Client: My target is an iron-containing redox enzyme family protein from Myxococcota: MIAAALKLDIERYAAGMHRTNALYVGAATGRLTPEIVGFYLFNVRHLVQHTPLHLERARRRALALGRTDLAEHFSQKLVEEHGHDRWADGDLSLLRERFGSDAEGALAPALLTQLRWIEALIDRDPALYLAYILFAEYLIVLMGPSWLSMVEARCGIPRQMLSVIGNHAELDKDHTDEGLDAIDALVCEPRQIGPMRETVARAIALFERWSGEVLAHGVLSQSLRPEEPSSWTRASFA

The starting minibinder is: SLSDKDFNELSVEEKKELYEKYRERLLEVIRKLEKEARESGGDSPDGILARLAKDYIIDKLEALEDKLEELEDEEEDEDQ

The predicted pose of the binder on its target:
């Protein structure tokens, strides 16, 4: 019931991304540059680096609430997620070597908001974090392969430089099925459907926003004069 | 480009001058994207992208205008 509703919400979002998501539309039009992709990968790296921290926080919070079944689920995911940030590191290195990309360490404001929101979500109810995880894993399964194909064919950036996306798209097929099963098993109260759907809706809104912020940052980086303060771009972007 | 340390050592007036220059660049980019969106058509993928980019750059302009307001408030306090 709850898992099926979340799955449909994510599928509806994916079906509309061609009209609303800046990184999707940028790929489809051939307008993603190595600089924009570098900013994207830097933000993905930061997000992936936080996943183990969020899973550990969720495990501890579930234990504090006496939810040992939920804590065990997060313990298993924590083991599975180890080391995935190294894919993004490799991708950034390859991008720099091939294209001379000098993407700097600028984080999208909405990504920073997302990281804080996830912590607050976990503190309030760690079961809601299952809905966020489902969004992150299922969206990349639905759209990752097609997005990579467009970036390669239309923007000229080989998919090998986006291995963090391609590897997750393969792994997260099984992770999605596990996540749907976990939600059905661990979130039994029908009243939880509203908060779970609100979690997915918020994750969508934040992902849409930081996708656009990455695109805009890349557009402006090509337009800014060298004498302008780099702190303007970091402060405005972060 | 100018480092954060070098920027923070500037006078309020020097900071305002740099922010005003950046504001002009944002407005120039916004105008170019508005033109691109009109020329491409509202439902075309290129038109959608130009509008999306423009909207997020307008958000940056708004943040910059808040920074300028903060500097003007700081200048008034220092004159006390």
């Amino acid at each position: 019931m709850i898992a099926a509703a979340l799955k449909l919400d994510i599928e509806r979002y994916a079906a509309g991304m061609h009209r609303t998501n800046a990184l999707y539309v940028g790929a489809a039009t051939g307008r993603l540059t190595p600089e924009i992709v570098g900013f994207y990968l830097f933000n993905v790296r930061h997000l992936v680096q936080h996943t183990p921290l969020h899973l550990e926080r969720a495990r501890r919070r579930a234990l504090a609430l006496g939810r040992t079944d939920l804590a065990e689920h997060f313990s298993q995911k924590l083991v599975e997620e180890h080391g995935h940030d190294r894919w993004a590191d490799g991708d950034l290195s390859l991008l720099r070597e091939r294209f001379g990309s000098d993407a700097e360490g600028a984080l999208a404001p909405a990504l920073l908001t997302q990281l804080r929101w996830i912590e607050a979500l976990i503190d309030r109810d760690p079961a809601l974090y299952l809905a966020y995880i489902l969004f992150a894993e299922y969206l990349i399964v639905l759209m990752g392969p097609s997005w990579l194909s467009m970036v390669e064919a239309r923007c000229g950036i080989p998919r090998q430089m986006l291995s963090v996306i391609g590897n997750h798209a393969e792994l997260d097929k099984d992770h999605t099925d596990e996540g749907l099963d976990a939600i059905d098993a661990l979130v039994c109260e029908p009243r939880q459907i509203g908060p779970m759907r609100e979690t997915v809706a918020r994750a969508i809104a934040l992902f849409e926003r930081w996708s656009g912020e990455v695109l805009a940052h890349g557009v402006l980086s090509q337009s800014l004069r060298p004498e302008e303060p780099s702190s303007w771009t970091r402060a405005s972007f972060a | 480009s100018l480092s954060d340390k070098d920027f923070n050592e500037l006078s309020v007036e020097e900071k305002k001058e740099l922010y005003e220059k950046y504001r002009e660049r944002l407005l120039e980019v916004i105008r170019k994207l508005e033109k691109e969106a009109r020329e491409s058509g509202g439902d075309s993928p290129d038109g959608i992208l130009a509008r999306l980019a423009k909207d997020y750059i307008i958000d940056k302009l708004e943040a910059l205008e808040d920074k300028l307001e903060e500097l003007e408030d700081e200048e008034e306090d220092e004159d006390q």

Consultant: None of these binders has been made or tested, so every structure and binding effect here is a prediction.

Client: Binder L26, in helix 2, rests against target L220. True or false: L26->R would boost predicted affinity.

Consultant: True, predicted affinity goes up, and this mutant becomes the incumbent. R26 still lies against L220, probably through its hydrocarbon stem. The binder shifts: its R25 and L52 gain target L224 and T20, while its L2 and Y22 lose target P229 and L224. That resettling may matter more than the new charge.

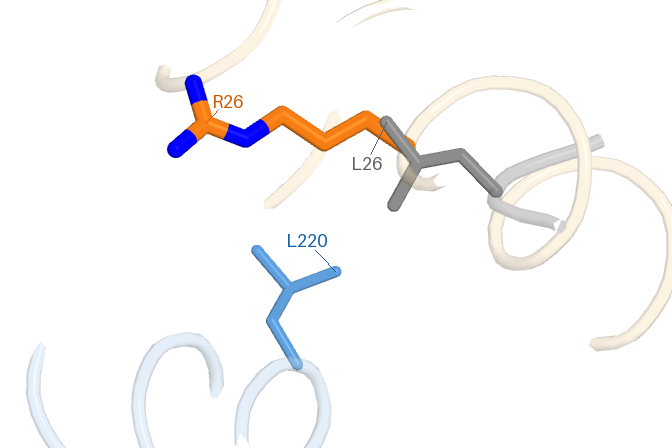
L26->R beside target L220, with the old side chain gray, the new one orange and target residues blue. Throughout, dashed lines are the polar contacts of just the one model drawn; the text follows the consensus of the predictions, so the two can differ.

Client: Binder I48, in helix 3, touches target R19 and V25. Is the I48->Q mutant a poorer binder than the incumbent?

Consultant: Yes, it is predicted to be far poorer. It has no reliable docked position, so its contacts are unknown. A polar amide probably cannot replace isoleucine's nonpolar fit against V25.

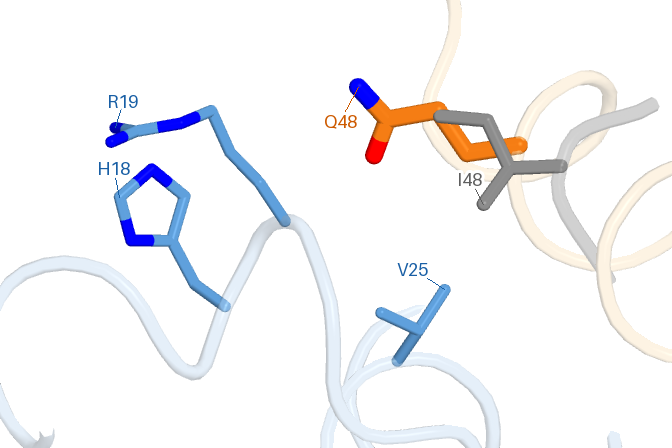
I48->Q with target H18, R19 and V25.

Client: Binder L49, in helix 3, contacts target V25, G26, R31 and L215. Which way does L49->A shift affinity?

Consultant: Neither way; predicted affinity is about unchanged, so L49 stays. Alanine touches target T29 and R31. As the binder moves, its D46 gains a backbone hydrogen bond to target R31 and its K60 meets target A216, perhaps offsetting the lost bulk.

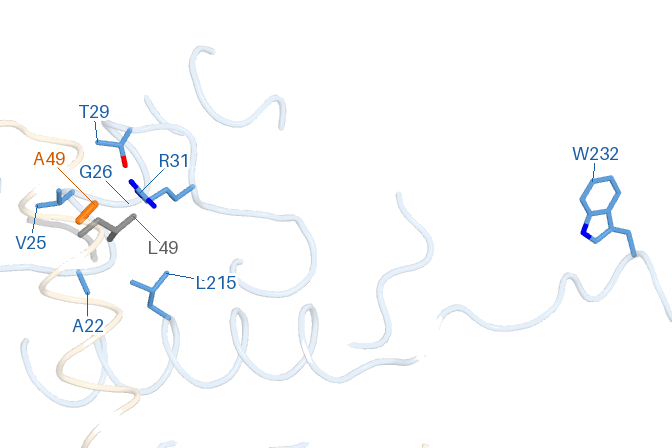
L49->A among target V25, G26, T29, R31 and L215.

Client: Binder S1, at the chain's tip, has no lasting target contact. Could S1->T cost some grip?

Consultant: No, the modelled grip stays as before. Threonine finds no steady partner either, so I keep S1.

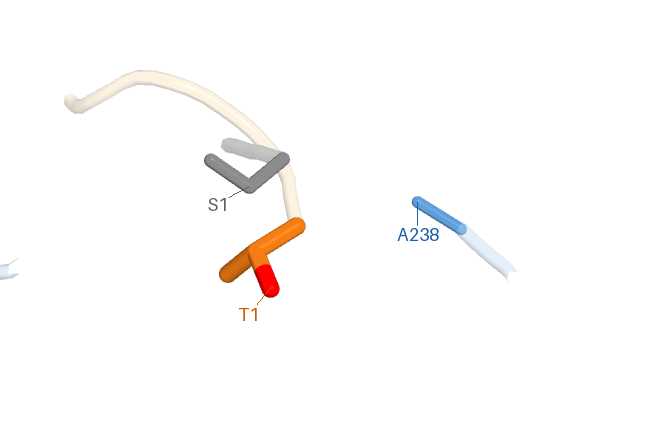
S1->T with target A238.

Client: Binder L52, in helix 3, sits against target T20, A22 and V25. Before I order L52->F, does it hurt binding?

Consultant: Yes, predicted binding suffers badly, and no convincing complex emerges. Both residues are hydrophobic, so shape is the likely problem: a rigid ring may not fit where leucine does.

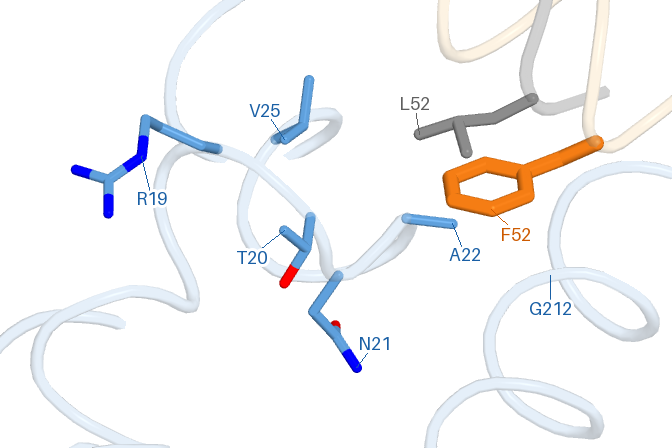
L52->F near target T20, A22 and V25.

Client: Binder R25, in helix 2, leans on target L224. True or false: R25->V would raise predicted affinity.

Consultant: False; it stays level, and R25 remains. Valine also touches L224, as does binder Y22 after a shift. A nonpolar touch seems to serve without the charge.

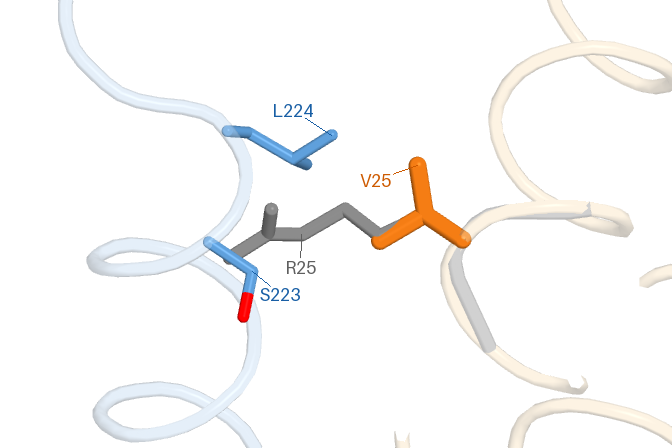
R25->V with target S223 and L224, the old binder laid onto the new pose.

Client: Binder I57, in helix 3, meets target A216, V219 and L220. Is the I57->G mutant a poorer binder?

Consultant: Yes, far poorer in the prediction, with no trustworthy placement. Glycine has no side chain to cover that hydrophobic patch, and it may also destabilize the binder's helix.

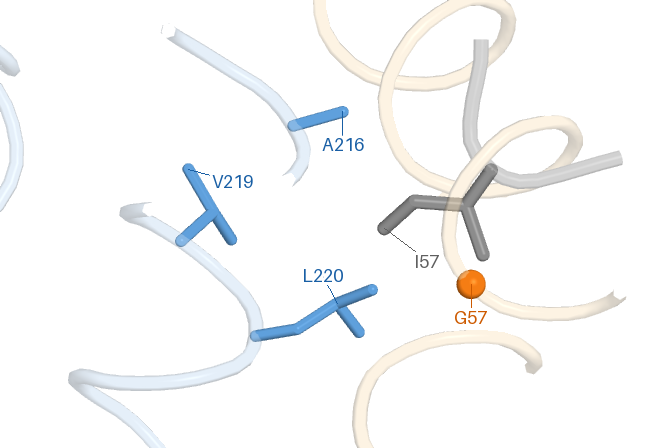
I57->G opposite target A216, V219 and L220.

Client: Binder K32, in helix 2, has no regular partner on the target. Predict the direction for K32->T.

Consultant: Neither direction; affinity is likely unchanged, and K32 stays. Threonine is similarly unengaged. The binder shifts and its R25 leaves target L224, apparently at little cost.

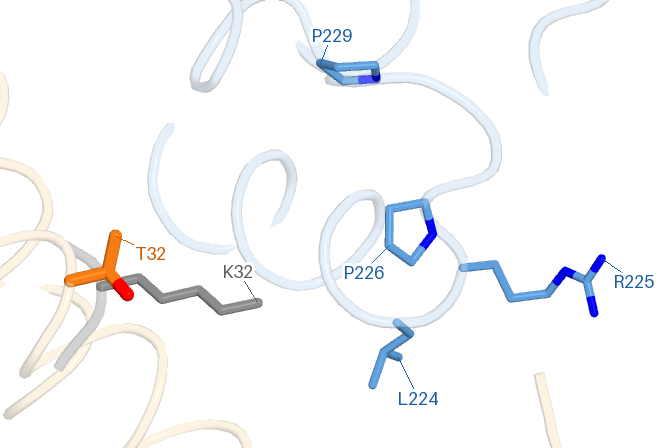
K32->T with target L224, R225, P226 and P229.

Client: Binder Y56, in helix 3, lies on target R209 and G212 and hydrogen-bonds to the backbone of target E208. Could Y56->F loosen the grip?

Consultant: No, the predicted grip holds, though without a gain to displace Y56. Phenylalanine keeps R209 and G212 but loses the hydrogen bond, and a shift takes binder R25 off target L224. The ring seems to matter more than the hydroxyl.

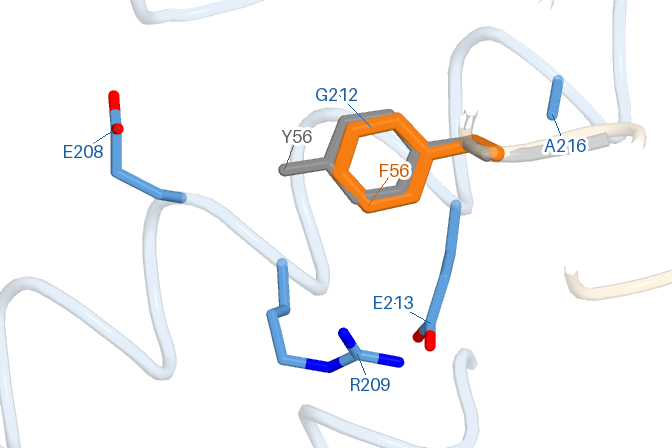
Y56->F with target E208, R209 and G212.

Client: Before Y56->K goes on the order sheet, does replacing that same ring hurt binding?

Consultant: Yes, modelled binding suffers greatly, and the mutant cannot be placed with confidence. Glycine leaves room on a helix for a flat ring, which flexible lysine probably cannot imitate over target G212. Its charge may also repel target R209.

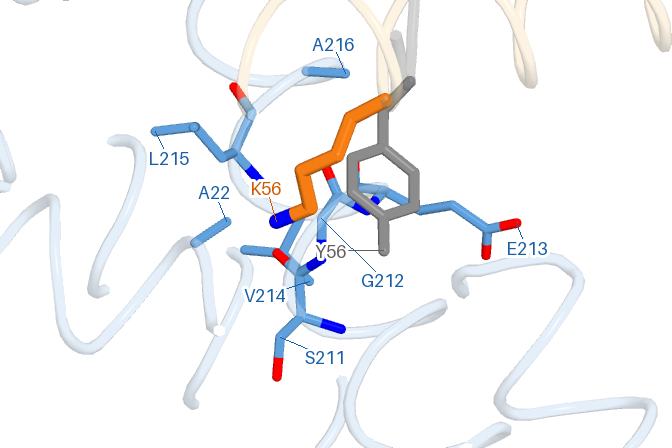
Y56->K near target G212, E213 and A216, the mutant laid onto the earlier design's pose.

Client: Binder D59, in helix 3, forms a salt bridge with target R209. True or false: D59->M would boost predicted affinity.

Consultant: False; it stays level, so I retain D59. The pose adjusts and methionine lies against R209, so nonpolar contact may compensate for the lost charge pair.

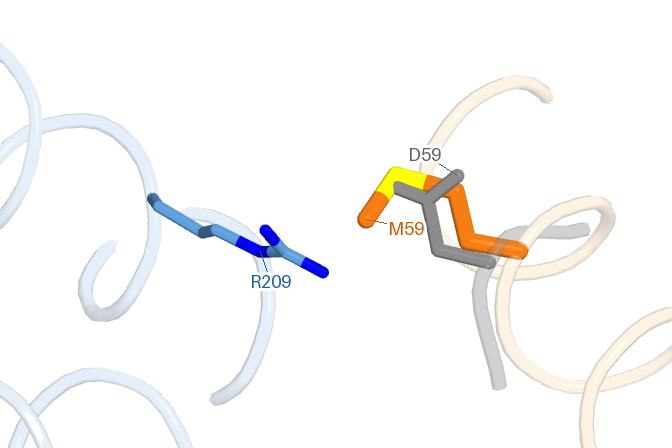
D59->M beside target R209.

Client: Back to binder L49, against target V25, G26, R31 and L215. Is the L49->Y mutant a poorer binder than the incumbent?

Consultant: No, it is predicted to be a better one, and becomes the incumbent, carrying R26 along. Tyrosine keeps the same partners, while a shift separates binder R25 from target L224. Its broad ring may cover the site more fully. Since alanine was tolerated, bulk here looks like an opportunity rather than a requirement.

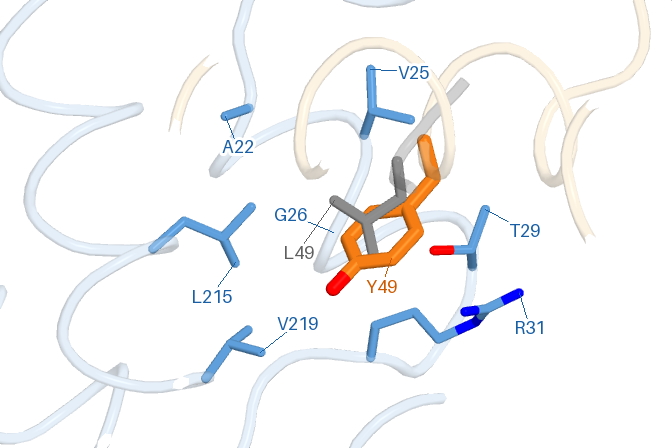
L49->Y among target V25, G26, R31 and L215.

Client: Binder V29, in helix 2, touches target L220. Which way does V29->I move affinity?

Consultant: Neither way in the prediction, so V29 stays. Isoleucine only grazes target L220 and S223. Binder R25 regains target L224 while binder I57 loses L220, so the extra carbon seems merely to redistribute contacts.

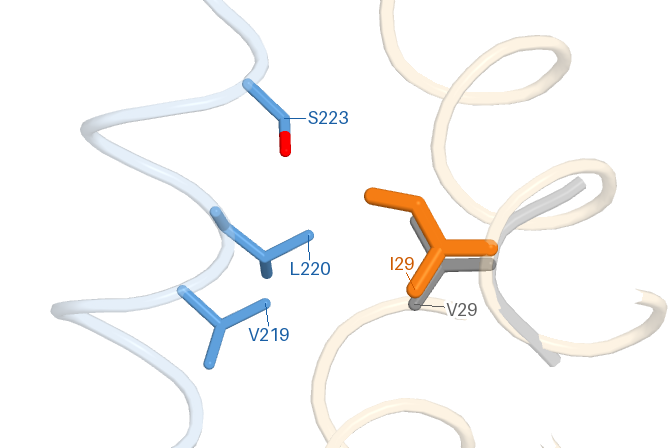
V29->I with target V219, L220 and S223.

Client: Binder Y22, in helix 2, just brushes target L224. Could Y22->Q cost some grip?

Consultant: No, the computed grip is much as before, and Y22 remains. Glutamine makes no persistent contact, suggesting that the light touch contributed little.

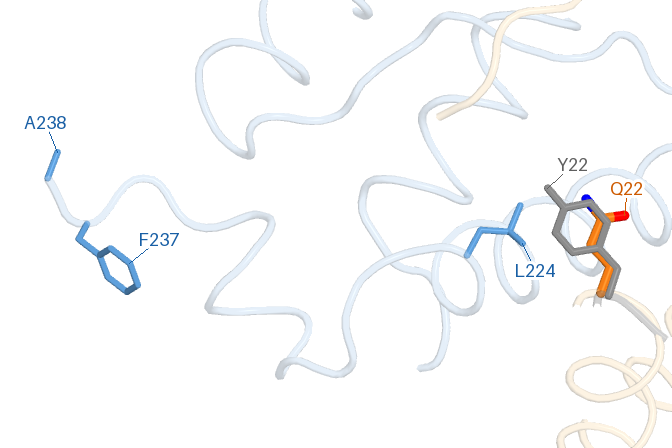
Y22->Q with target L224, F237 and A238.

Client: Binder L18, in helix 2, has no stable target contact in the incumbent. Before I order L18->V, does it hurt binding?

Consultant: No, it is predicted to be essentially neutral, so I keep L18. Valine does not engage the target either, though a shift returns binder R25 to target L224.

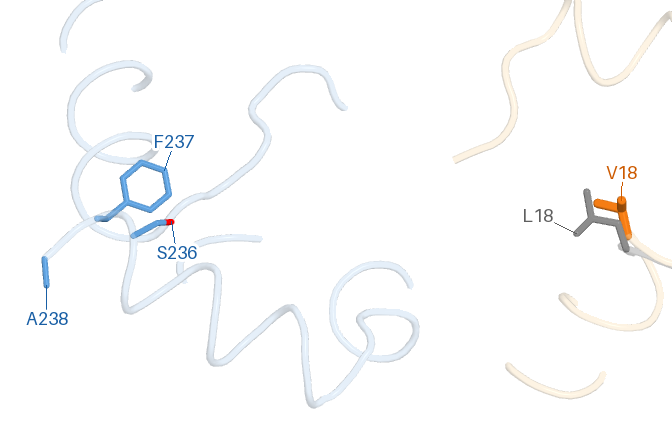
L18->V with target S236, F237 and A238.

Client: Binder L10, in a loop, lacks a consistent target partner. True or false: L10->V would improve predicted affinity.

Consultant: False; it stays level, and L10 stays too. Valine remains clear of the target. The binder moves so that its R25 touches target L224 and its R26 forms a salt bridge with target E228, but these bring no evident benefit.

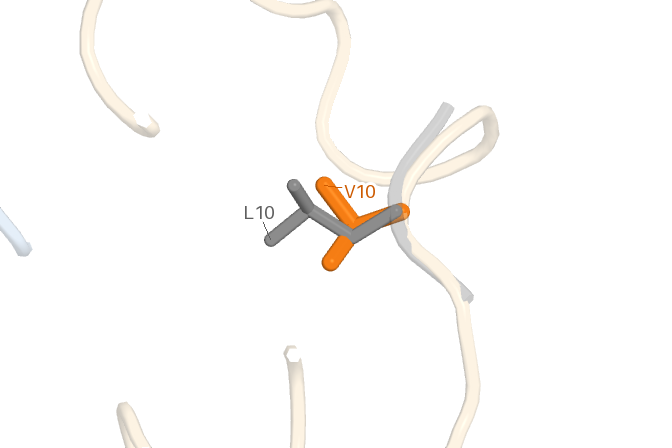
L10->V, the old binder laid onto the new pose, with no target residue close enough to draw.

Client: Binder Y56 still lies on target R209 and G212, bonded to the E208 backbone. Is the Y56->T mutant a poorer binder?

Consultant: Yes, it is predicted to be poorer, though the drop is not drastic. In a shifted pose, threonine touches target G212, E213 and A216, losing E208 and R209. Alongside phenylalanine and lysine, this suggests the site favors an aromatic ring.

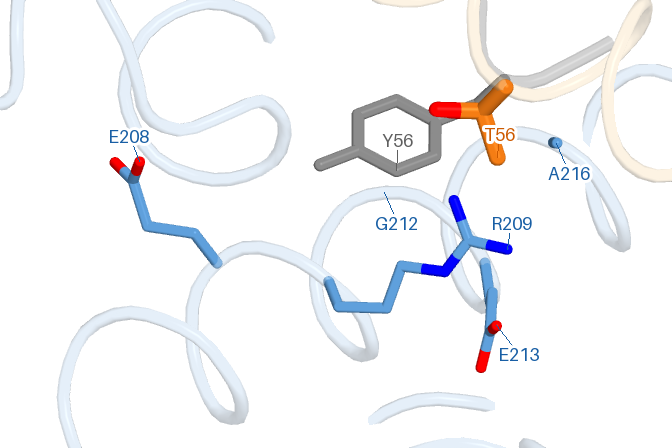
Y56->T with target E208, R209, G212, E213 and A216.

Client: Binder R26 rests on target L220. Predict the direction for R26->I.

Consultant: Neither direction; affinity is likely unchanged, so R26 stays. Isoleucine touches target L220 and F237. Binder L18 meets target E228, and binder Y22 and R25 hydrogen-bond to target T233 and the L224 backbone, respectively. Positive charge thus seems unnecessary here, and the contacts do not clearly explain why arginine beat leucine.

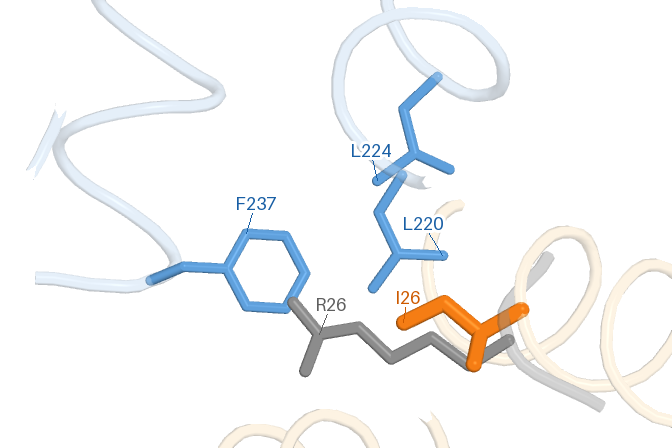
R26->I with target L220, L224 and F237.

Client: Which design comes out best overall?

Consultant: The one carrying L26->R and L49->Y. It is predicted to bind far better than the start, with a confidently modelled interface: SLSDKDFNELSVEEKKELYEKYRERRLEVIRKLEKEARESGGDSPDGIYARLAKDYIIDKLEALEDKLEELEDEEEDEDQ

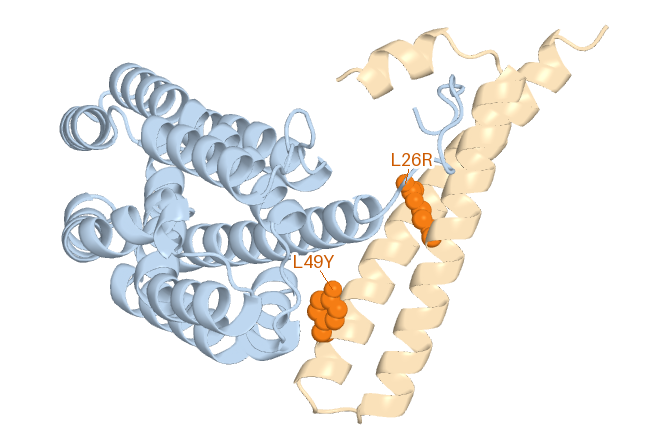
The whole final complex, target pale blue and binder pale orange, with side chains that differ from the start as orange spheres.

Client: What does this target want from a binder?

Consultant: The predictions favor an interface carried by binder helix 3. They favor aliphatic side chains at I48 and L52 against target V25 and its neighbors, and at I57 against target A216, V219 and L220. Position 56 prefers an aromatic ring over target R209 and G212, with the hydroxyl optional. At 49, tyrosine does best of those tried, covering target V25, G26, R31 and L215.

From helix 2, binder R26 and V29 flank target L220, and isoleucine serves about equally at either. Binder E36 and D46 form salt bridges with target R31, and binder K60 touches target A216 and L220, but none was edited, so their importance is uncertain. The D59 salt bridge looks replaceable, and the edits at binder positions 1, 10, 18, 22, 25 and 32 make little difference.

The predictions argue against glutamine at 48, phenylalanine at 52, glycine at 57, and lysine or threonine at 56.